# Shaping a minibinder against a molybdenum-pterin binding protein

The starting design is a helical minibinder of 67 residues that lies against a molybdenum-pterin binding protein from Desulfovibrionales, mainly through its first and third helices.

Target sequence, possibly one domain of the protein: MKTSARNSFTGTVSQIRTGTILSEVEVKTASGLAVVSVITNESKAALGVAEGKKLTAIVKAPWVILVKDSELEKTSARNRYQGTITAINEGSISAEVIGKLEDGTVMCALITDESVKKLGLKVGEKTWFLFKAFSVILNAE

Starting binder: SDYDEEDESEEYRLFYRFTKAALKEFKKEYLERYGANEEEYEEFYASGEFDEIFYEYMEEKYEEYRQ

Here is the predicted structure of the unmutated complex.
Amino acid sequence: MKTSARNSFTGTVSQIRTGTILSEVEVKTASGLAVVSVITNESKAALGVAEGKKLTAIVKAPWVILVKDSELEKTSARNRYQGTITAINEGSISAEVIGKLEDGTVMCALITDESVKKLGLKVGEKTWFLFKAFSVILNAE
Amino acid sequence: SDYDEEDESEEYRLFYRFTKAALKEFKKEYLERYGANEEEYEEFYASGEFDEIFYEYMEEKYEEYRQ
């Protein structure tokens, strides 16, 4: 599987919640977009994570899911963003779906061709891009 | 730089491997417990309820996994 496609969000740490073994880290971009990552306390220490630190949050395209139902806006779910689909690049069994958020951020999801059909995805339509906090990589560069 | 998007630390790779295994096991347990179908699980997976339950699951299981 090719995993070169990714989503990057550069910002500063705005909130940290430390558990026994894991920590939740919120990174907020200059445009105000919030991204939450779950990392180990070892990684938190190694990266020097602290409020105000500049970090890049990275999510590989296969970890991004697409949903049509806006009911998810009413839950405490993290890392979901509405965007307009700008391209659907279909391969033999998978498709790269590219969208643009209101703030100009580009989002990419790698899903199955079957999912594109099931969801009725079309260029020019809105969809929700969602990814889980545990799929978010933090990088200090 | 010294790092790029594909340069992963050993700690990250361990956590990533753990996460994939935990997701598979968690889904299997969920489907068995509730008799749920794939669509019902997908709705749960996208919810905030999943986020909280799975976080606690990871906290418990990761300590065991990395020993």
């Amino acid at each position: 599987m090719k995993t070169s496609a990714r989503n990057s969000f550069t910002g500063t740490v705005s909130q940290i919640r430390t558990g026994t073994i894991l920590s939740e880290v919120e990174v907020k971009t200059a445009s105000g977009l919030a991204v939450v990552s779950v990392i180990t306390n070892e990684s938190k220490a190694a990266l020097g994570v602290a409020e105000g630190k500049k970090l890049t949050a990275i999510v590989k395209a296969p970890w991004v899911i697409l949903v049509k139902d806006s009911e998810l806006e009413k839950t405490s779910a993290r890392n979901r963003y509405q965007g307009t689909i700008t391209a659907i690049n279909e391969g033999s069994i998978s498709a790269e779906v590219i969208g643009k958020l209101e703030d100009g951020t580009v989002m990419c999801a790698l899903i199955t061709d079957e999912s594109v059909k099931k969801l009725g995805l079309k260029v020019g339509e809105k969809t929700w891009f969602l990814f889980k906090a545990f799929s978010v990589i933090l990088n200090a560069e | 730089s010294d790092y790029d998007e594909e340069d992963e630390s050993e700690e990250y790779r361990l956590f990533y491997r753990f996460t994939k295994a935990a997701l598979k096991e968690f889904k299997k347990e969920y489907l068995e417990r509730y008799g749920a179908n794939e669509e019902e699980y997908e709705e749960f997976y996208a919810s905030g309820e999943f986020d909280e339950i799975f976080y606690e699951y990871m906290e418990e299981k990761y300590e065991e996994y990395r020993q």

Helix 1 runs past the target's T40, I137 and W63, while helix 3 stretches from the target's K132 to its loop at G19 to I21. Both helices gather side chains around target F134, and helix 2 reaches target I65 and K132.

All structures and changes in binding described here are computed predictions, not experimental observations. Each mutant is made from the best design so far, called the parent, and its substitutions carry forward only if it replaces that parent. Substitutions are always in the binder.

## Helix 1 and its neighbours near target T40 and I137

Problem: What does Y12→E do in helix 1?

Solution: Predicted binding is greatly reduced. Y12 rests against target I137, whereas the mutant has no reliable placement on the target. A charged carboxylate is probably a poor partner for that hydrocarbon side chain.

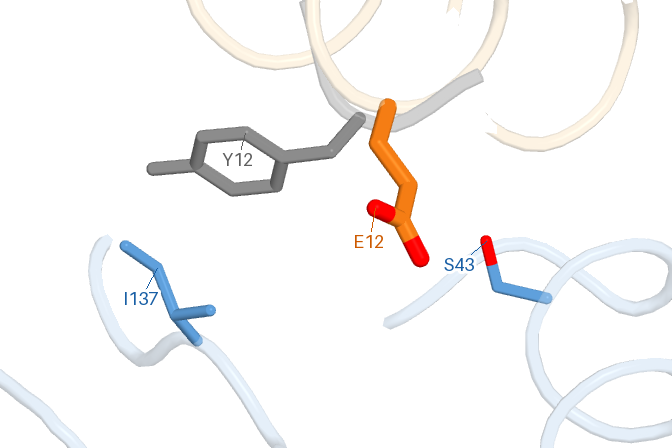
Y12→E near target S43 and I137, with the old side chain gray, the new one orange and target residues blue. Here and below, any dashes link polar atoms that lie close in one sampled model; some don't hold up in repeat predictions, and the text doesn't count them.

Problem: How does E11→N + F15→N, also in helix 1, fare?

Solution: The pair sharply reduces predicted binding. In the parent, E11 hydrogen-bonds to target T40, and F15 covers target L22 and T40. No convincing complex emerges with the asparagines. Losing nonpolar cover may outweigh any relief of repulsion between E11 and target E42, though the two effects cannot be separated.

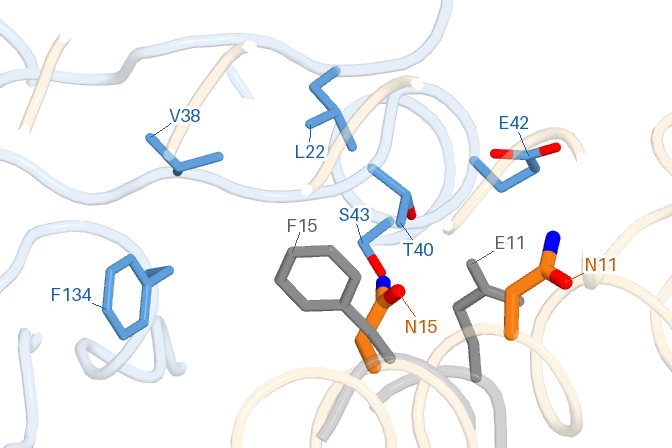
E11→N + F15→N beside target L22, T40 and E42.

Problem: What follows from F15→V + Y62→Q, spanning helices 1 and 3?

Solution: Predicted binding is much reduced, and the binder's position becomes uncertain. Both original rings touch target T40, with F15 also on target L22 and Y62 on target I21. A short valine and a polar glutamine together probably cover this patch poorly.

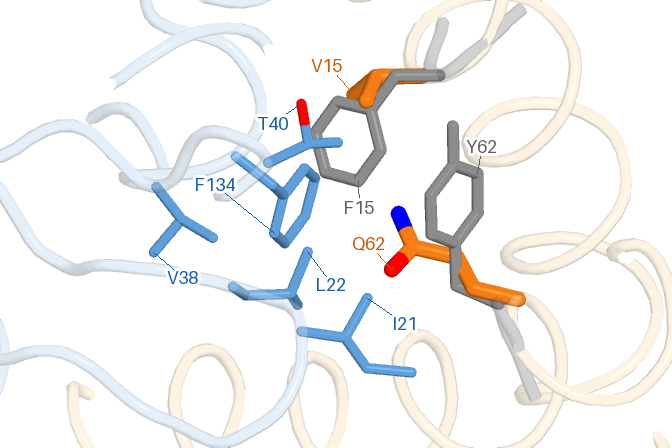
F15→V + Y62→Q around target I21, L22 and T40.

Problem: Suppose the N-terminus and helix 3 change through S1→K + E59→Y. What happens?

Solution: There is a large reduction in predicted binding, with no dependable pose. S1 has no lasting target contact, but E59 hydrogen-bonds to the backbone of target T20, I21 and L22. A carboxylate can accept bonds from several backbone amides in a way tyrosine cannot match, making E59→Y the likelier, though unproven, cause.

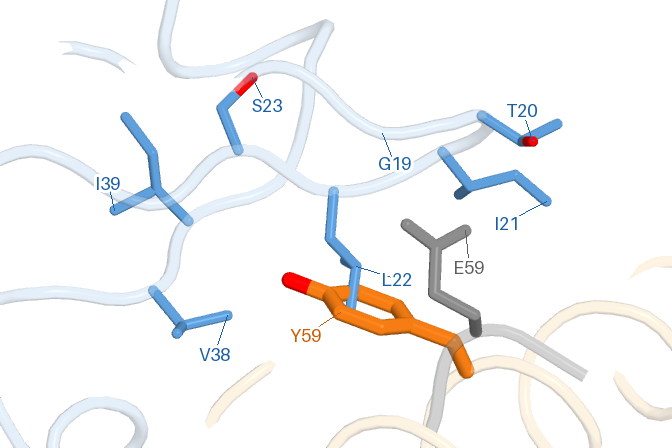
E59→Y beside target G19, T20, I21 and L22.

Problem: What is the effect of Y12→D?

Solution: Predicted binding is again greatly reduced, and the mutant cannot be placed with confidence. Aspartate, like glutamate, replaces the ring on target I137 with a negative charge. These mutants alone cannot distinguish a need for the ring from an intolerance of acid.

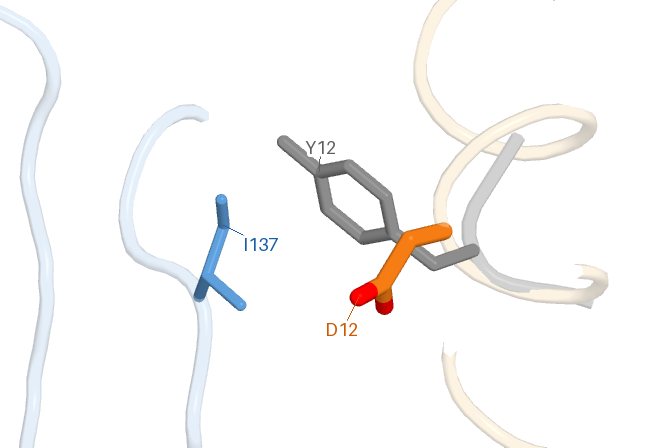
Y12→D next to target I137.

## Around target K132, F134 and W63, and the edge at E42

Problem: How does T19→A + Y45→L, in helices 1 and 2, compare with the parent?

Solution: It reduces predicted binding severely, leaving no clear bound arrangement. T19 touches target F134, while Y45 lies against target I65 and K132. Both replacements are smaller, so either could leave a gap.

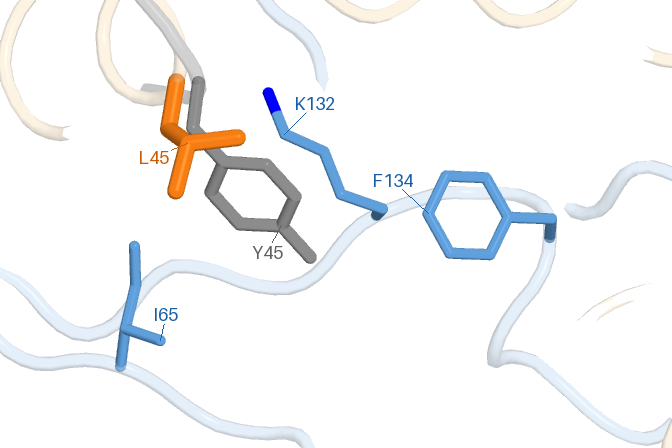
Y45→L among target I65, K132 and F134.

Problem: What comes of neutralizing two acids with D4→Q + D51→Q?

Solution: Predicted binding is strongly reduced. Loop residue D4 has no steady partner, but D51 in helix 3 forms a salt bridge with target K132 and a hydrogen bond to the backbone of target R78. Glutamine cannot keep the charge pairing, which may be why the mutant lacks a reliable pose.

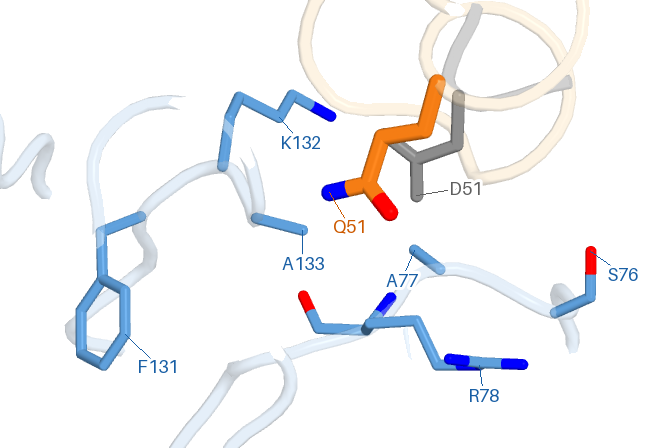
D51→Q near target R78 and K132.

Problem: What does R66→L do at the end of helix 3?

Solution: This substitution alone greatly reduces predicted binding, and the docking becomes uncertain. R66 forms a salt bridge with target E42, which leucine cannot supply. Even near the chain's end, a complementary charge appears important.

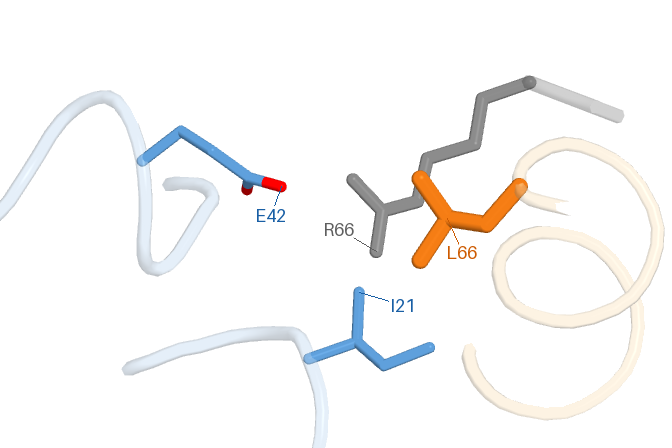
R66→L beside target I21 and E42.

Problem: How does Y3→F + L23→V, in the opening loop and helix 1, turn out?

Solution: Predicted binding is heavily reduced, without a trustworthy complex. Y3 only grazes target N139, whereas L23 contacts target W63 and F134. Valine's shorter reach and weaker preference for helices may be responsible, but the loop substitution could contribute.

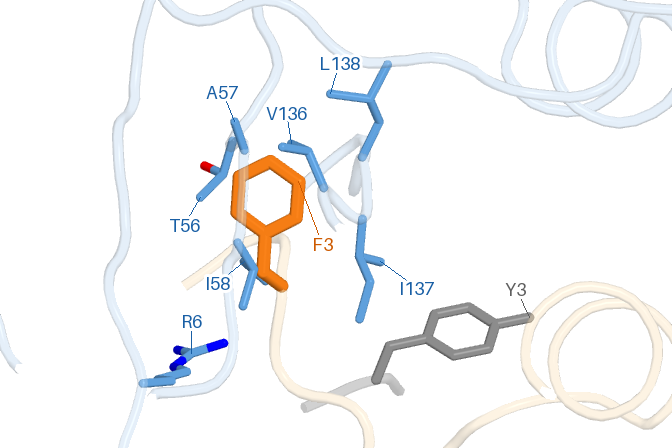
Y3→F with target R6, I137 and L138.

Problem: What happens with K20→L + M58→D, in helices 1 and 3?

Solution: The mutant shows far reduced predicted binding and no settled placement. K20 lies against target W63, and M58 against target L22 and F134. Burying aspartate between those last two nonpolar residues is a plausible penalty, though it is not tested alone.

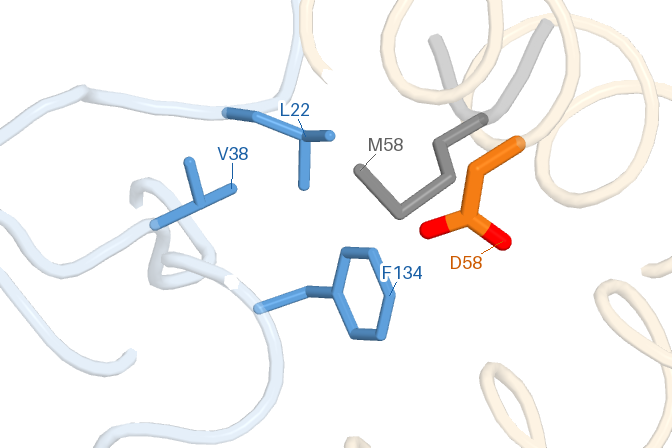
M58→D among target L22, V38 and F134.

Problem: What results from S9→P + K20→P, in the opening loop and helix 1?

Solution: Predicted binding is improved, and this mutant becomes the parent. Position 9 has no steady target contact before or after, and P20 touches target W63 as lysine does. Elsewhere, Y12 gains packing against target L47 and L138, plus a hydrogen bond to the latter's backbone. E11 loses its bond to target T40, Y16 its packing on target W63, and L23 its contact with target F134. Proline restricts the backbone and may adjust how helix 1 sits, but neither substitution can take the credit alone.

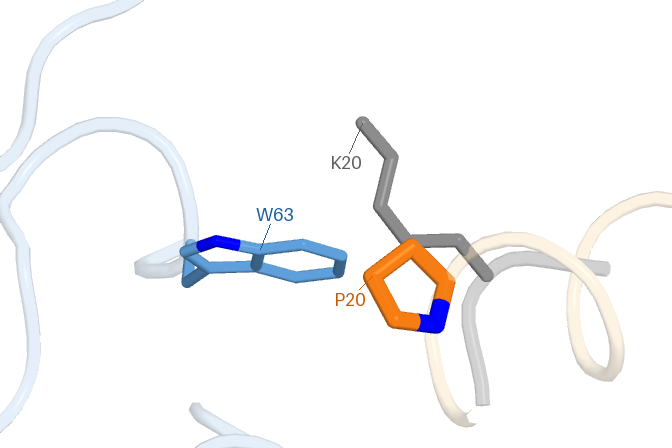
K20→P beside target W63.

## Helix 2 and the start of helix 1

Problem: How does helix 2 respond to E43→D + A46→M?

Solution: Predicted binding is reduced, so the parent stays. D43 avoids the close approach of E43 to the like-charged target E71, and M46 packs against target V67, which alanine only brushes. Both look helpful locally, yet Y12 loses contact with target L47, and the backbone of binder S47 loses a hydrogen bond to target K132. Those distant losses may outweigh the gains.

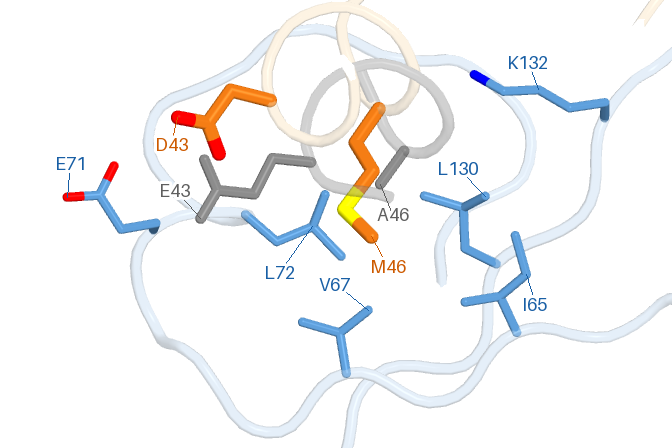
E43→D + A46→M near target V67, E71 and K132.

Problem: What does Y12→Q do?

Solution: It improves predicted binding and is carried forward. Q12 gives up the ring's packing on target S43, L47 and L138, but still touches target I137 and bonds to the backbone of target L138. Its own backbone bonds to target S43, and Y16 trades a hydrogen bond with the backbone of target V136 for one with target W63. The ring is thus dispensable here. Charge may explain the results with glutamate and aspartate, although those mutants lack the prolines.

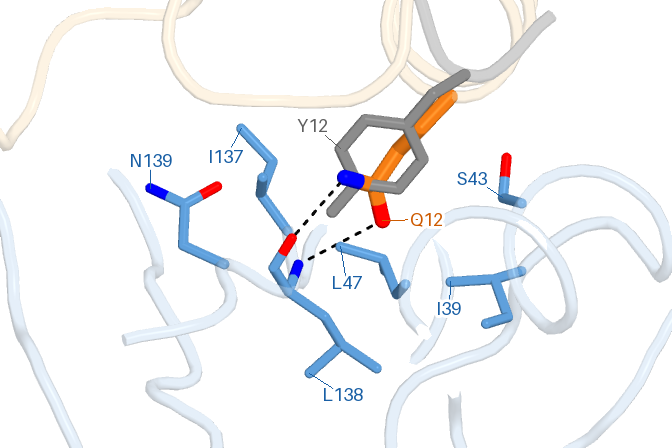
Y12→Q among target S43, L47, I137 and L138.

Problem: What is the effect of removing a hydroxyl from helix 2 with Y45→F?

Solution: Predicted binding is greatly reduced. F45 keeps the packing on target I65 and K132 and the backbone hydrogen bond to the latter, so local contacts do not explain the drop. Farther away, Y16 loses its bond to target W63 and the contacts of E11 rearrange.

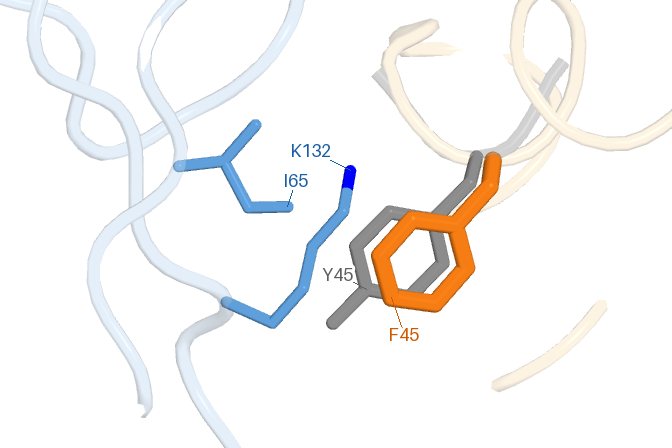
Y45→F against target I65 and K132.

## Helices 1 and 3 across target L22 and T40

Problem: How does E11→T + R66→I fare?

Solution: It sharply reduces predicted binding and yields no credible pose. In this parent, E11 hydrogen-bonds to target T40 and sits near target E42, the salt-bridge partner of R66. Losing that bridge is a likely contributor, given the result of R66→L.

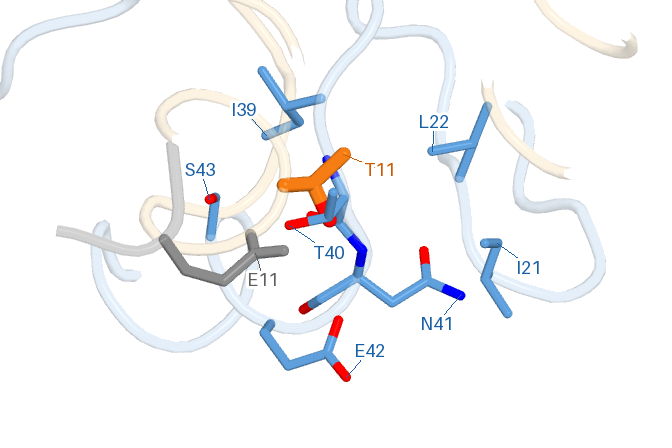
E11→T near target T40, E42 and S43.

Problem: What comes of F15→L + Y55→F?

Solution: Predicted binding is improved, making this the new parent. L15 keeps contact with target L22, T40 and F134 and exchanges target V38 for I39. F55 forfeits hydrogen bonds to the backbone of target G19 and L22, but packs against both and retains target E24, V38 and F134. Q12, E59 and R66 also gain packing. Unlike asparagine or valine at 15, leucine may offer enough nonpolar reach, though all three are tested alongside another substitution.

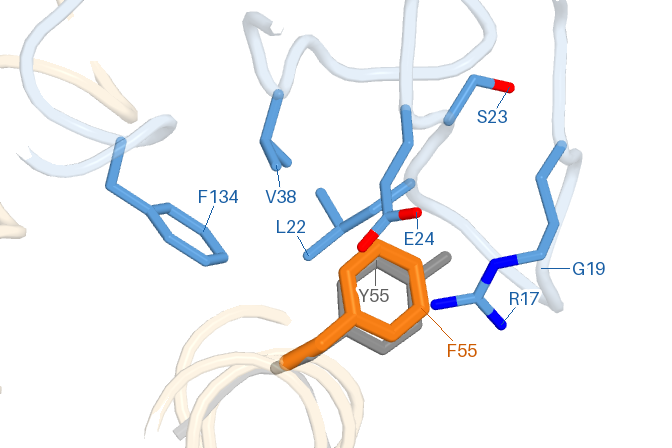
Y55→F among target G19, L22, E24, V38 and F134.

Problem: What does E59→V + Y62→N do to helix 3's interface?

Solution: Predicted binding is reduced by a wide margin, and the bound position is unresolved. Valine cannot reproduce the hydrogen bonds from E59 to the backbone of target T20, I21 and L22, and asparagine offers less surface than Y62 to target I21 and T40. Either loss could matter.

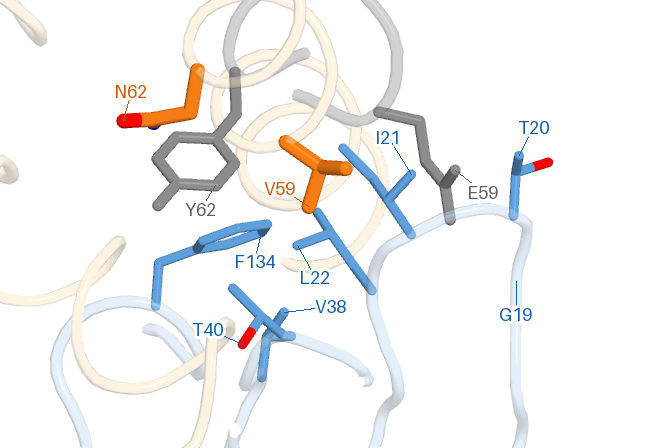
E59→V + Y62→N beside target T20, I21, L22 and T40.

Problem: What happens when Q12→Y + F55→Y restores two tyrosines?

Solution: Predicted binding is greatly reduced, and the binder shifts on the target. Y12 reaches target S43 and L47 in place of glutamine's contacts with target I39 and L138. Y55 regains a bond to the backbone of target L22, but both it and E59 stop packing on target G19. The recovered bond apparently cannot offset the altered fit.

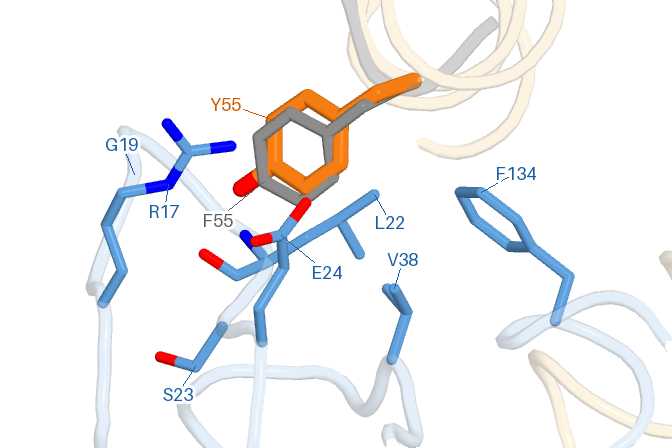
F55→Y near target G19, L22, E24 and V38.

## The whole interface

The best design carries S9→P + Y12→Q + F15→L + K20→P + Y55→F. Its predicted binding is greatly improved over the start, and its interface is modelled with confidence.

Final binder: SDYDEEDEPEEQRLLYRFTPAALKEFKKEYLERYGANEEEYEEFYASGEFDEIFFEYMEEKYEEYRQ

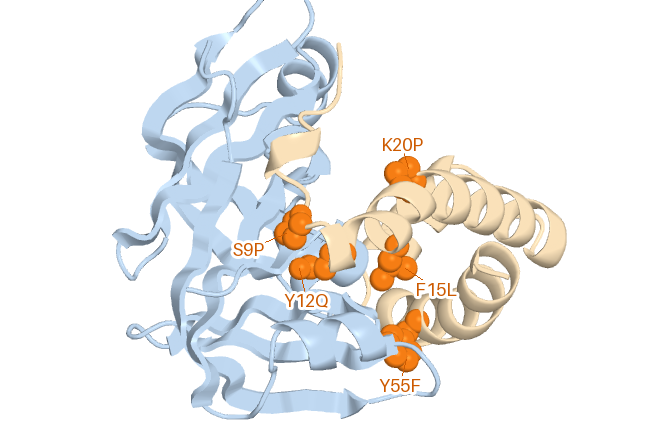
The final complex, with the target pale blue, the binder pale orange and side chains that differ from the start as orange spheres.

The predictions favor a largely nonpolar centre, with binder L15, T19, F54, F55 and M58 around target F134, and an aromatic Y62 over target I21 and T40. Around it they favor specific polar partners: acidic D51 for target K132, E59 for the backbone of target T20 to L22, and basic R66 for target E42. They also favor neutral glutamine at binder position 12, tyrosine over phenylalanine at 45, and prolines at 9 and 20 as a pair.

Single substitutions argue against an acid at 12, removing the hydroxyl at 45, or a nonpolar residue at 66. Paired substitutions suggest, less directly, avoiding polar or charged residues at 15, 58 and 62, smaller side chains at 19 and 23, and loss of the carboxylates at 51 and 59.